User: A phenylalanine on one of the target's helices sits against the nanobody's framework and all three CDRs. The target is an HTH AraC/XylS-type domain-containing protein from Bacilli.

Target sequence: MLNKMNEVMHYIENHLIDNLDLDKKVPQITGESLSQFKKIFLFISNITLLEYIRKRRLTLAAYDLRERRMKVIDVAIKYRYSSPDSFTKAFYNFHQVTPSMVYEQNIQIKSFAPIFFKQQ

Starting nanobody: QVQLQESGGGLVQAGGSLRLSCTASGRTKSINAMGWFRQAPGKDREFVAAIIFGESLPDNAGSVKGRFTISRDNAKNTVYLQMNSLKPEDTAVYYCAARPLSGYGPSHVTIYWGQGTQVTVSS

Modelled complex:
């Protein structure tokens, strides 16, 4: 069970800026429906799969701004936001700083790490 | 360290009922969710039901919806699985699982497992 879930987590991590075809990929990898996978994920991780993906994307967006010196508009496009304003709002809600502040200053950002599962 | 002890398994006729119990001991203050999984012979472990401590509603697998109910006794660090209208296909080893409290974004998540209790439903 957990090894197959980790294959899904690797797929998500490698395709964060792509269209995630989870309805197809989750059954292909695990033999479980996406609905069933979401229930197991929420139980194990204490976070919904949608919120997990959102936090991962916003974490990488902050690294793109600060470390790769990508401009705010280019990062918003990369992570598929409909506008720079919608990106800025989502980014601020997560990081408690604006994308412009991160780009222009070496500011501390939130880092939400990838989740992988191990049996205890 | 958390230890989980299941009880309440056994042999029951189809249509019957069983109540499984799982009691957590050890460093239980960190536990914020408990649930049940099952493994039939030759199959992978399958989610059955879970309860996230606090305000969350119980969550059940579609295959057992309406037949199984999970509940919790906070004072005893115990969760129960009430299994009604049992079918032969419910025959499996039932495992208790507990998840420790972790903040948003742990890089690795640890799940504690019980030893399992056998449920056998005869036709």

How do they meet?

Reply: Structures and outcomes here all come from computation, not from measured binding. Numbering is sequential along each chain, with no antibody scheme. That phenylalanine is target F43, surrounded by binder A33, F37, A50, A97 and R99. Further along CDR3, binder residues 107 to 111 run beside the target's F116 strand. Each design is built on, and compared with, the best design so far.

User: What does S107G+I111V do?

Reply: Predicted binding is essentially unchanged, so the starting design stays. Binder G107 keeps serine's backbone hydrogen bond with target F116, which needs no side chain, and V111 rests on target I44 as isoleucine does.

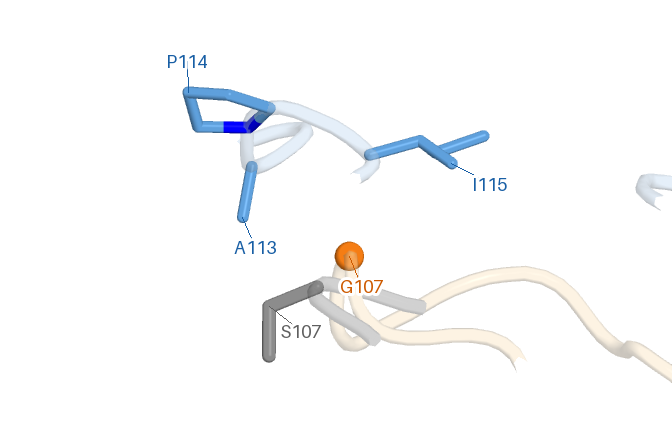
S107G near target A113, P114 and I115, with the old side chain gray, the new one orange and target residues blue. The close-ups each come from a single predicted structure, whose polar contacts are dashed; the text goes by what most predictions agree on, which may be fewer bonds.

User: And D59Y+A97I?

Reply: The pair is predicted to weaken binding and is dropped. Binder D59 in CDR2 only grazes target K39, while A97 lies against target F43. The mutant has no reliable pose, so crowding of F43 by isoleucine is only a guess.

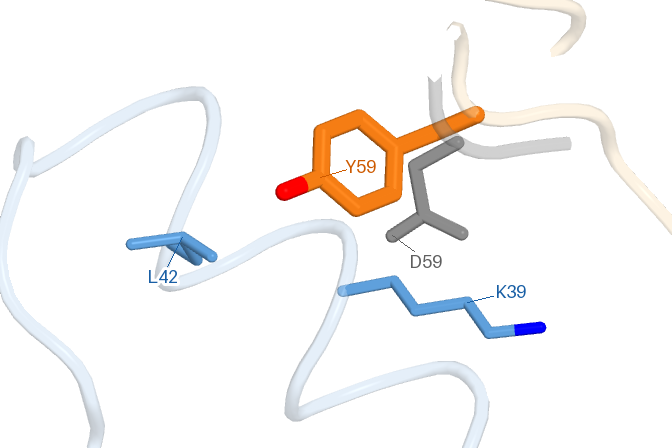
D59Y with target K39 and L42.

User: What about D59N+G105K?

Reply: The calculation has no real preference, and neither mutation is kept. Binder position 59 trades a faint touch on target K39 for one on L42. In CDR3, G105 brushes target A113, whereas lysine finds no lasting partner.

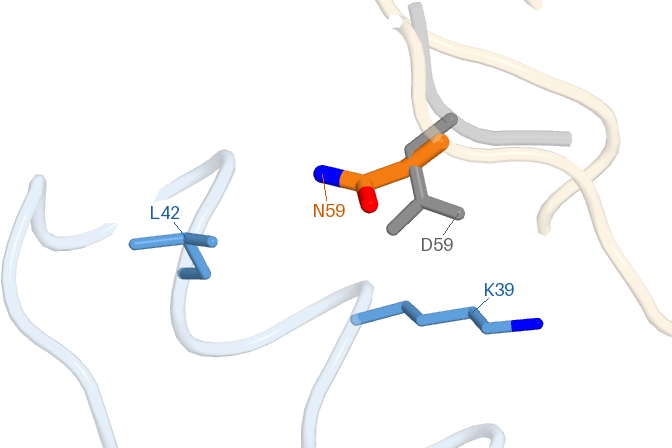
D59N with target K39 and L42.

User: How does A33F+D59L fare?

Reply: It is predicted to destabilize the complex greatly, and the starting design stands. Binder A33 in CDR1 sits against target F43, where a second ring may not fit. With no dependable pose, though, the effects of F33 and L59 cannot be separated.

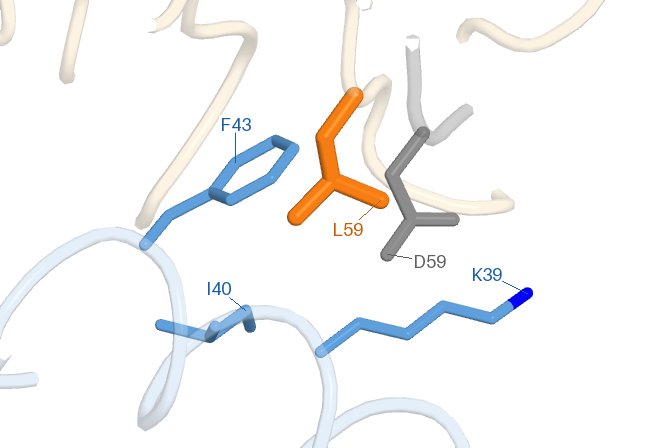
D59L with target K39, I40 and F43.

User: And L57H+D59L+V109I+I111V?

Reply: This is predicted to strengthen binding and becomes the best design so far. Binder L59 packs against target L42, a plausible nonpolar match that aspartate lacks. I109 adds target S45 to valine's I44 and F117, though a backbone bond with F116 goes. V111 stays on target I44, and position 57 has no stable contact either way. Binder D44 also gains a salt bridge with target K4, while binder E46 nears the like-charged target E32. No single mutation can take the credit.

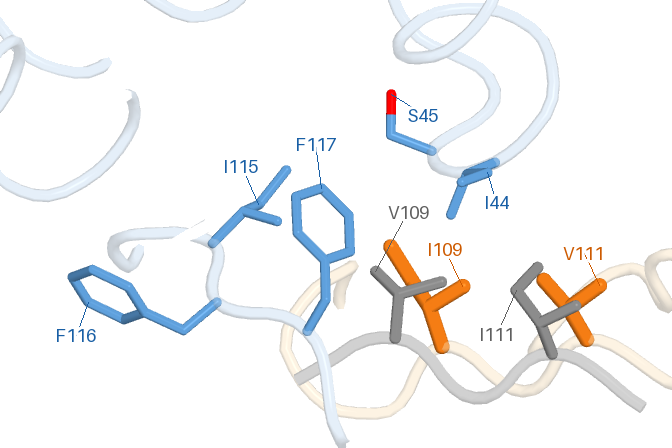
V109I and I111V with target I44, S45, I115, F116 and F117.

User: What happens with A33G+H108E?

Reply: The calculation disfavors it, so it is set aside. Binder E108 forms a salt bridge with target K118, where histidine has no stable contact. However, G33 loses most of alanine's contact with target F43, and binder I109 comes off target I44. The lost packing may outweigh the charge pair.

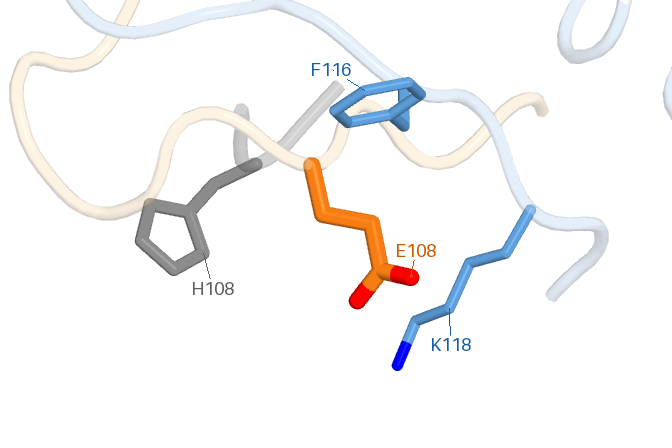
H108E with target F116 and K118.

User: And L59E+L101V?

Reply: Predicted binding weakens sharply, and both are discarded. Binder E59 gives up leucine's packing on target L42 without pairing with nearby K39. V101 in CDR3 loses only a light touch on target N46, so position 59 seems the likelier cause.

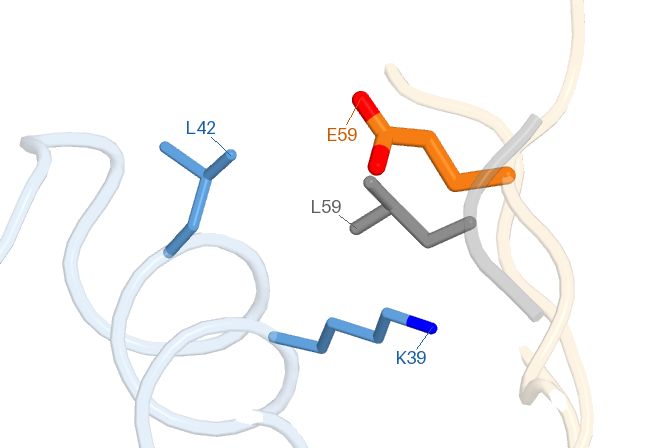
L59E with target K39 and L42.

User: What does P106V+V111F do?

Reply: It is strongly disfavored by the calculation and is not kept. Binder position 106 skims target I115 either way. F111 reaches target F43 as well as I44, but the salt bridge from binder D44 to target K4 disappears. The ring may shift the fit, or CDR3 may miss proline's rigidity.

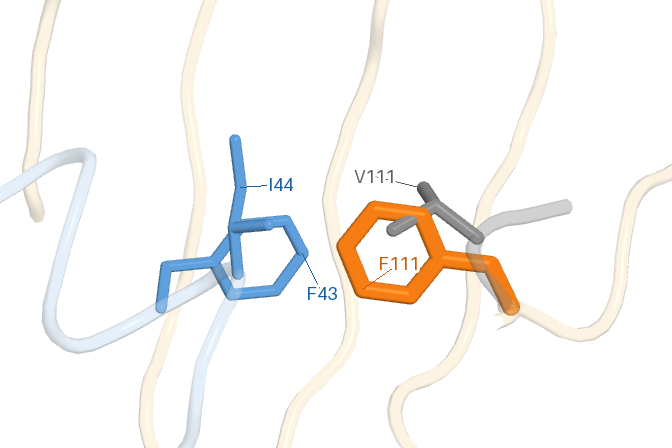
V111F with target F43 and I44.

User: What about N32G+A33G+G54D?

Reply: These are predicted to stabilize the complex, making a new best design so far. Local contacts do not explain it: binder G32 loses a faint touch on target N46, G33 largely releases target F43, and position 54 has no stable partner before or after. The gains lie in CDR3, where Y104 packs on target F112, and V111 meets target L2 and forms a backbone bond with K118. The glycines may let the nanobody settle differently. A33G also appears in a disfavored design, so context seems to matter.

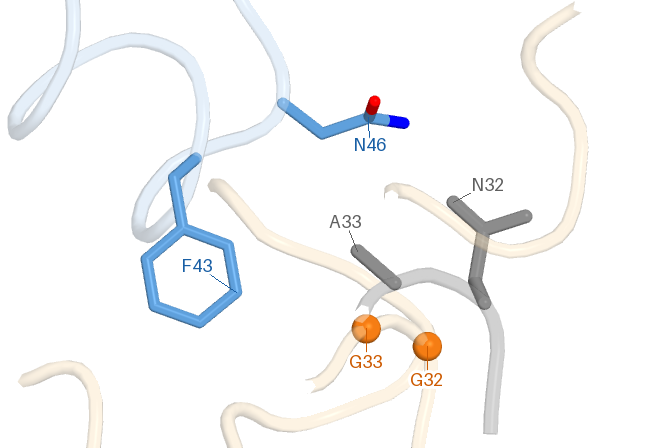
A33G and N32G with target F43 and N46.

User: And G33S+R99S+G105F?

Reply: The set is predicted to weaken binding and is dropped. Binder S33 bonds to the target F43 backbone, and F105 finds target K110 and F112. But binder R99 lies across target F43, I44 and N46, hydrogen bonding to N46 and the F43 backbone, whereas serine reaches only I44. Binder I52 and Y104 also leave target L42 and F112. The new contacts apparently cannot make up for these losses.

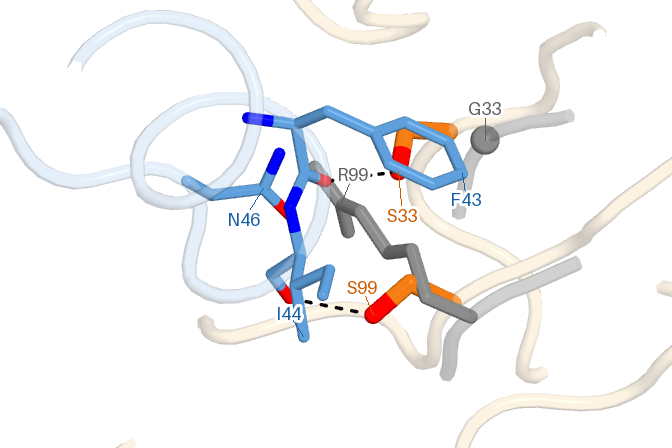
R99S and G33S with target F43, I44 and N46.

User: How about G33P+G103S+P106S+I109H?

Reply: A large destabilization is predicted, so none carries forward. Binder P33 gains packing on target F43, while S103 and S106 lose only marginal contacts. Binder I109 bridges target I44, S45, I115 and F117, with backbone bonds to F116 and K118, but histidine keeps only I115. A polar ring probably suits this largely nonpolar spot poorly. Binder F37 also loses target M1 and I40.

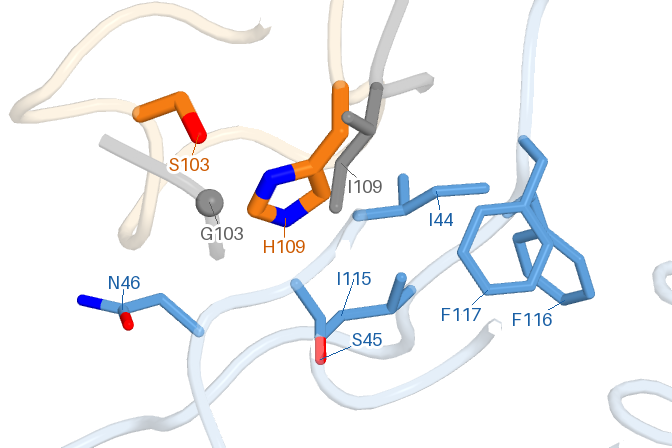
I109H and G103S with target I44, S45, N46, I115, F116 and F117.

User: And L59A+I109R?

Reply: The calculation disfavors this heavily, and it is discarded. Binder A59 loses leucine's contacts with target L42 and F43. R109 keeps all of isoleucine's partners, but placing a charge among them is probably costly. Binder V111 also leaves target L2, and the salt bridge to target K4 breaks. Either mutation could be responsible.

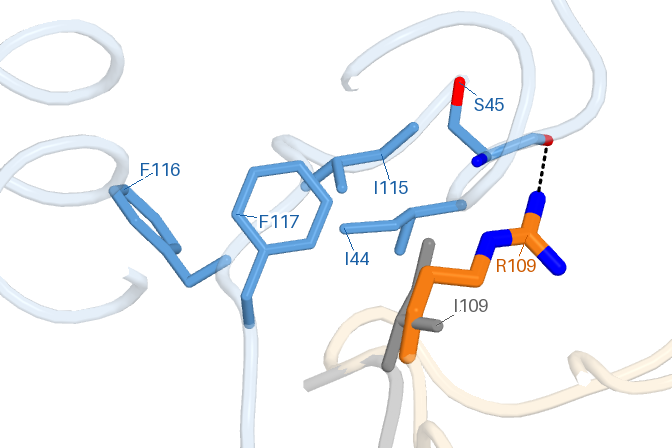
I109R with target I44, S45, I115, F116 and F117.

User: What does S102L+H108E do?

Reply: Binding is predicted to strengthen, and this becomes the best design so far. Binder L102 reaches target S45, where serine has no lasting contact. H108, which by now lies along target F116, F117 and K118, gives way to a glutamate that meets only K118 but forms a salt bridge. Since H108E also occurs in a disfavored design, the bridge is no guarantee of a gain.

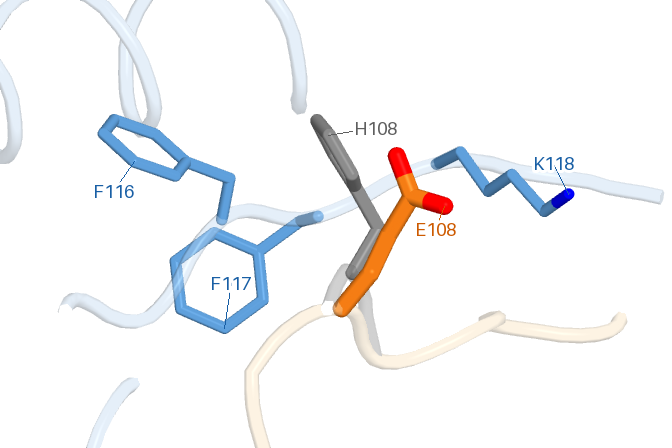
H108E with target F116, F117 and K118.

User: And L59Y+G105N+P106R+V111H?

Reply: This is predicted to destabilize the complex severely and is not kept. Binder Y59 loses target L42 and F43, and binder I52 leaves L42 too. Positions 105 and 106 remain peripheral. H111 keeps valine's backbone bonds and target I44 contact, but trades target L2 for F117 and Q119. Uncovering the nonpolar patch around L42 may explain part of the loss.

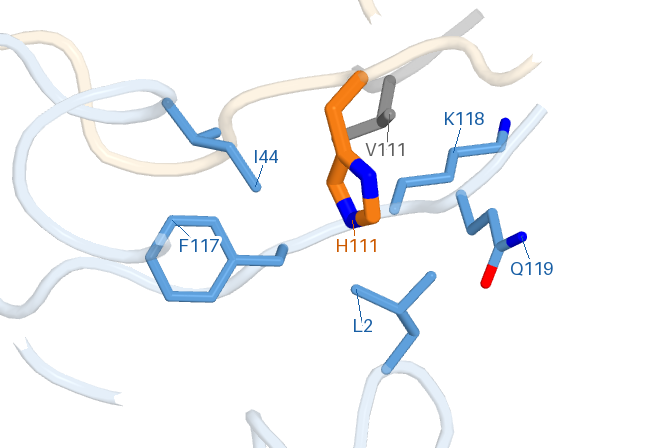
V111H with target L2, I44, F117, K118 and Q119.

User: What about S107G+E108L?

Reply: The calculation favors it, giving a new best design so far. Binder L108 gives up the salt bridge but spreads across target F116, F117 and K118, and G107 preserves the backbone bond with F116. Binder P106 and T110 gain packing on target I115 and K118. Leucine plausibly suits the aromatic residues and lysine's hydrocarbon stem. S107G belongs to an earlier neutral pair, which points toward L108 without isolating it.

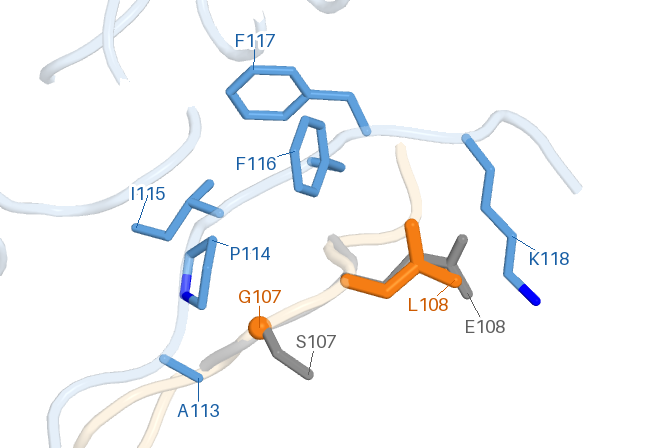
E108L and S107G with target A113, P114, I115, F116, F117 and K118.

User: And M34R+L102R+Y104R+L108E?

Reply: Much weaker binding is predicted, so all are dropped. Binder position 34 only grazes target F43 either way, and arginine there may disturb the nanobody's core. R102 loses target S45, and R104 loses tyrosine's hold on target K110 and F112, perhaps repelled by the lysine. E108 retains only target K118, this time without a salt bridge.

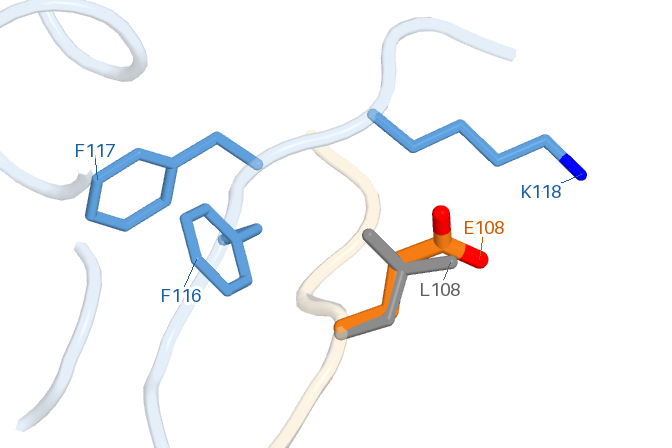
L108E with target F116, F117 and K118.

User: Which design is best overall?

Reply: The one carrying N32G+A33G+G54D+L57H+D59L+S102L+S107G+H108L+V109I+I111V. It is predicted to bind far more strongly than the start, with a confidently modelled interface.

Final nanobody: QVQLQESGGGLVQAGGSLRLSCTASGRTKSIGGMGWFRQAPGKDREFVAAIIFDESHPLNAGSVKGRFTISRDNAKNTVYLQMNSLKPEDTAVYYCAARPLLGYGPGLITVYWGQGTQVTVSS

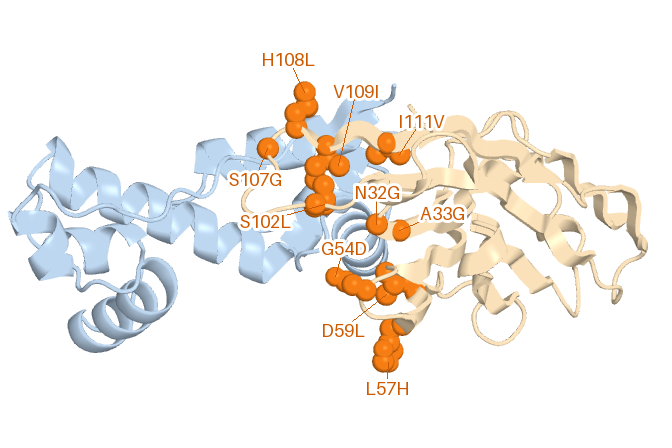
The final complex, with the target pale blue, the binder pale orange and side chains that differ from the start as orange spheres.

User: What does this target want from a binder?

Reply: The predictions favor nonpolar cover over two neighboring surfaces. On the helix carrying target F43, that means binder F37, F47, A50, I52 and leucine at 59, with R99 supplying length and hydrogen bonds and position 33 staying small. Along target F116 to Q120, they favor backbone pairing from CDR3, with leucine at 108, isoleucine at 109 and a compact valine at 111, the last two also meeting target I44. Binder L102 and Y104 extend the cover to target S45 and F112.

They disfavor designs with bulk at binder 33 or 97, polar or charged residues at 109, rings at 111, a shortened 99, arginines at 102 and 104, or glutamate, alanine or tyrosine at 59. These mutations all come in combinations, so each preference is an inference.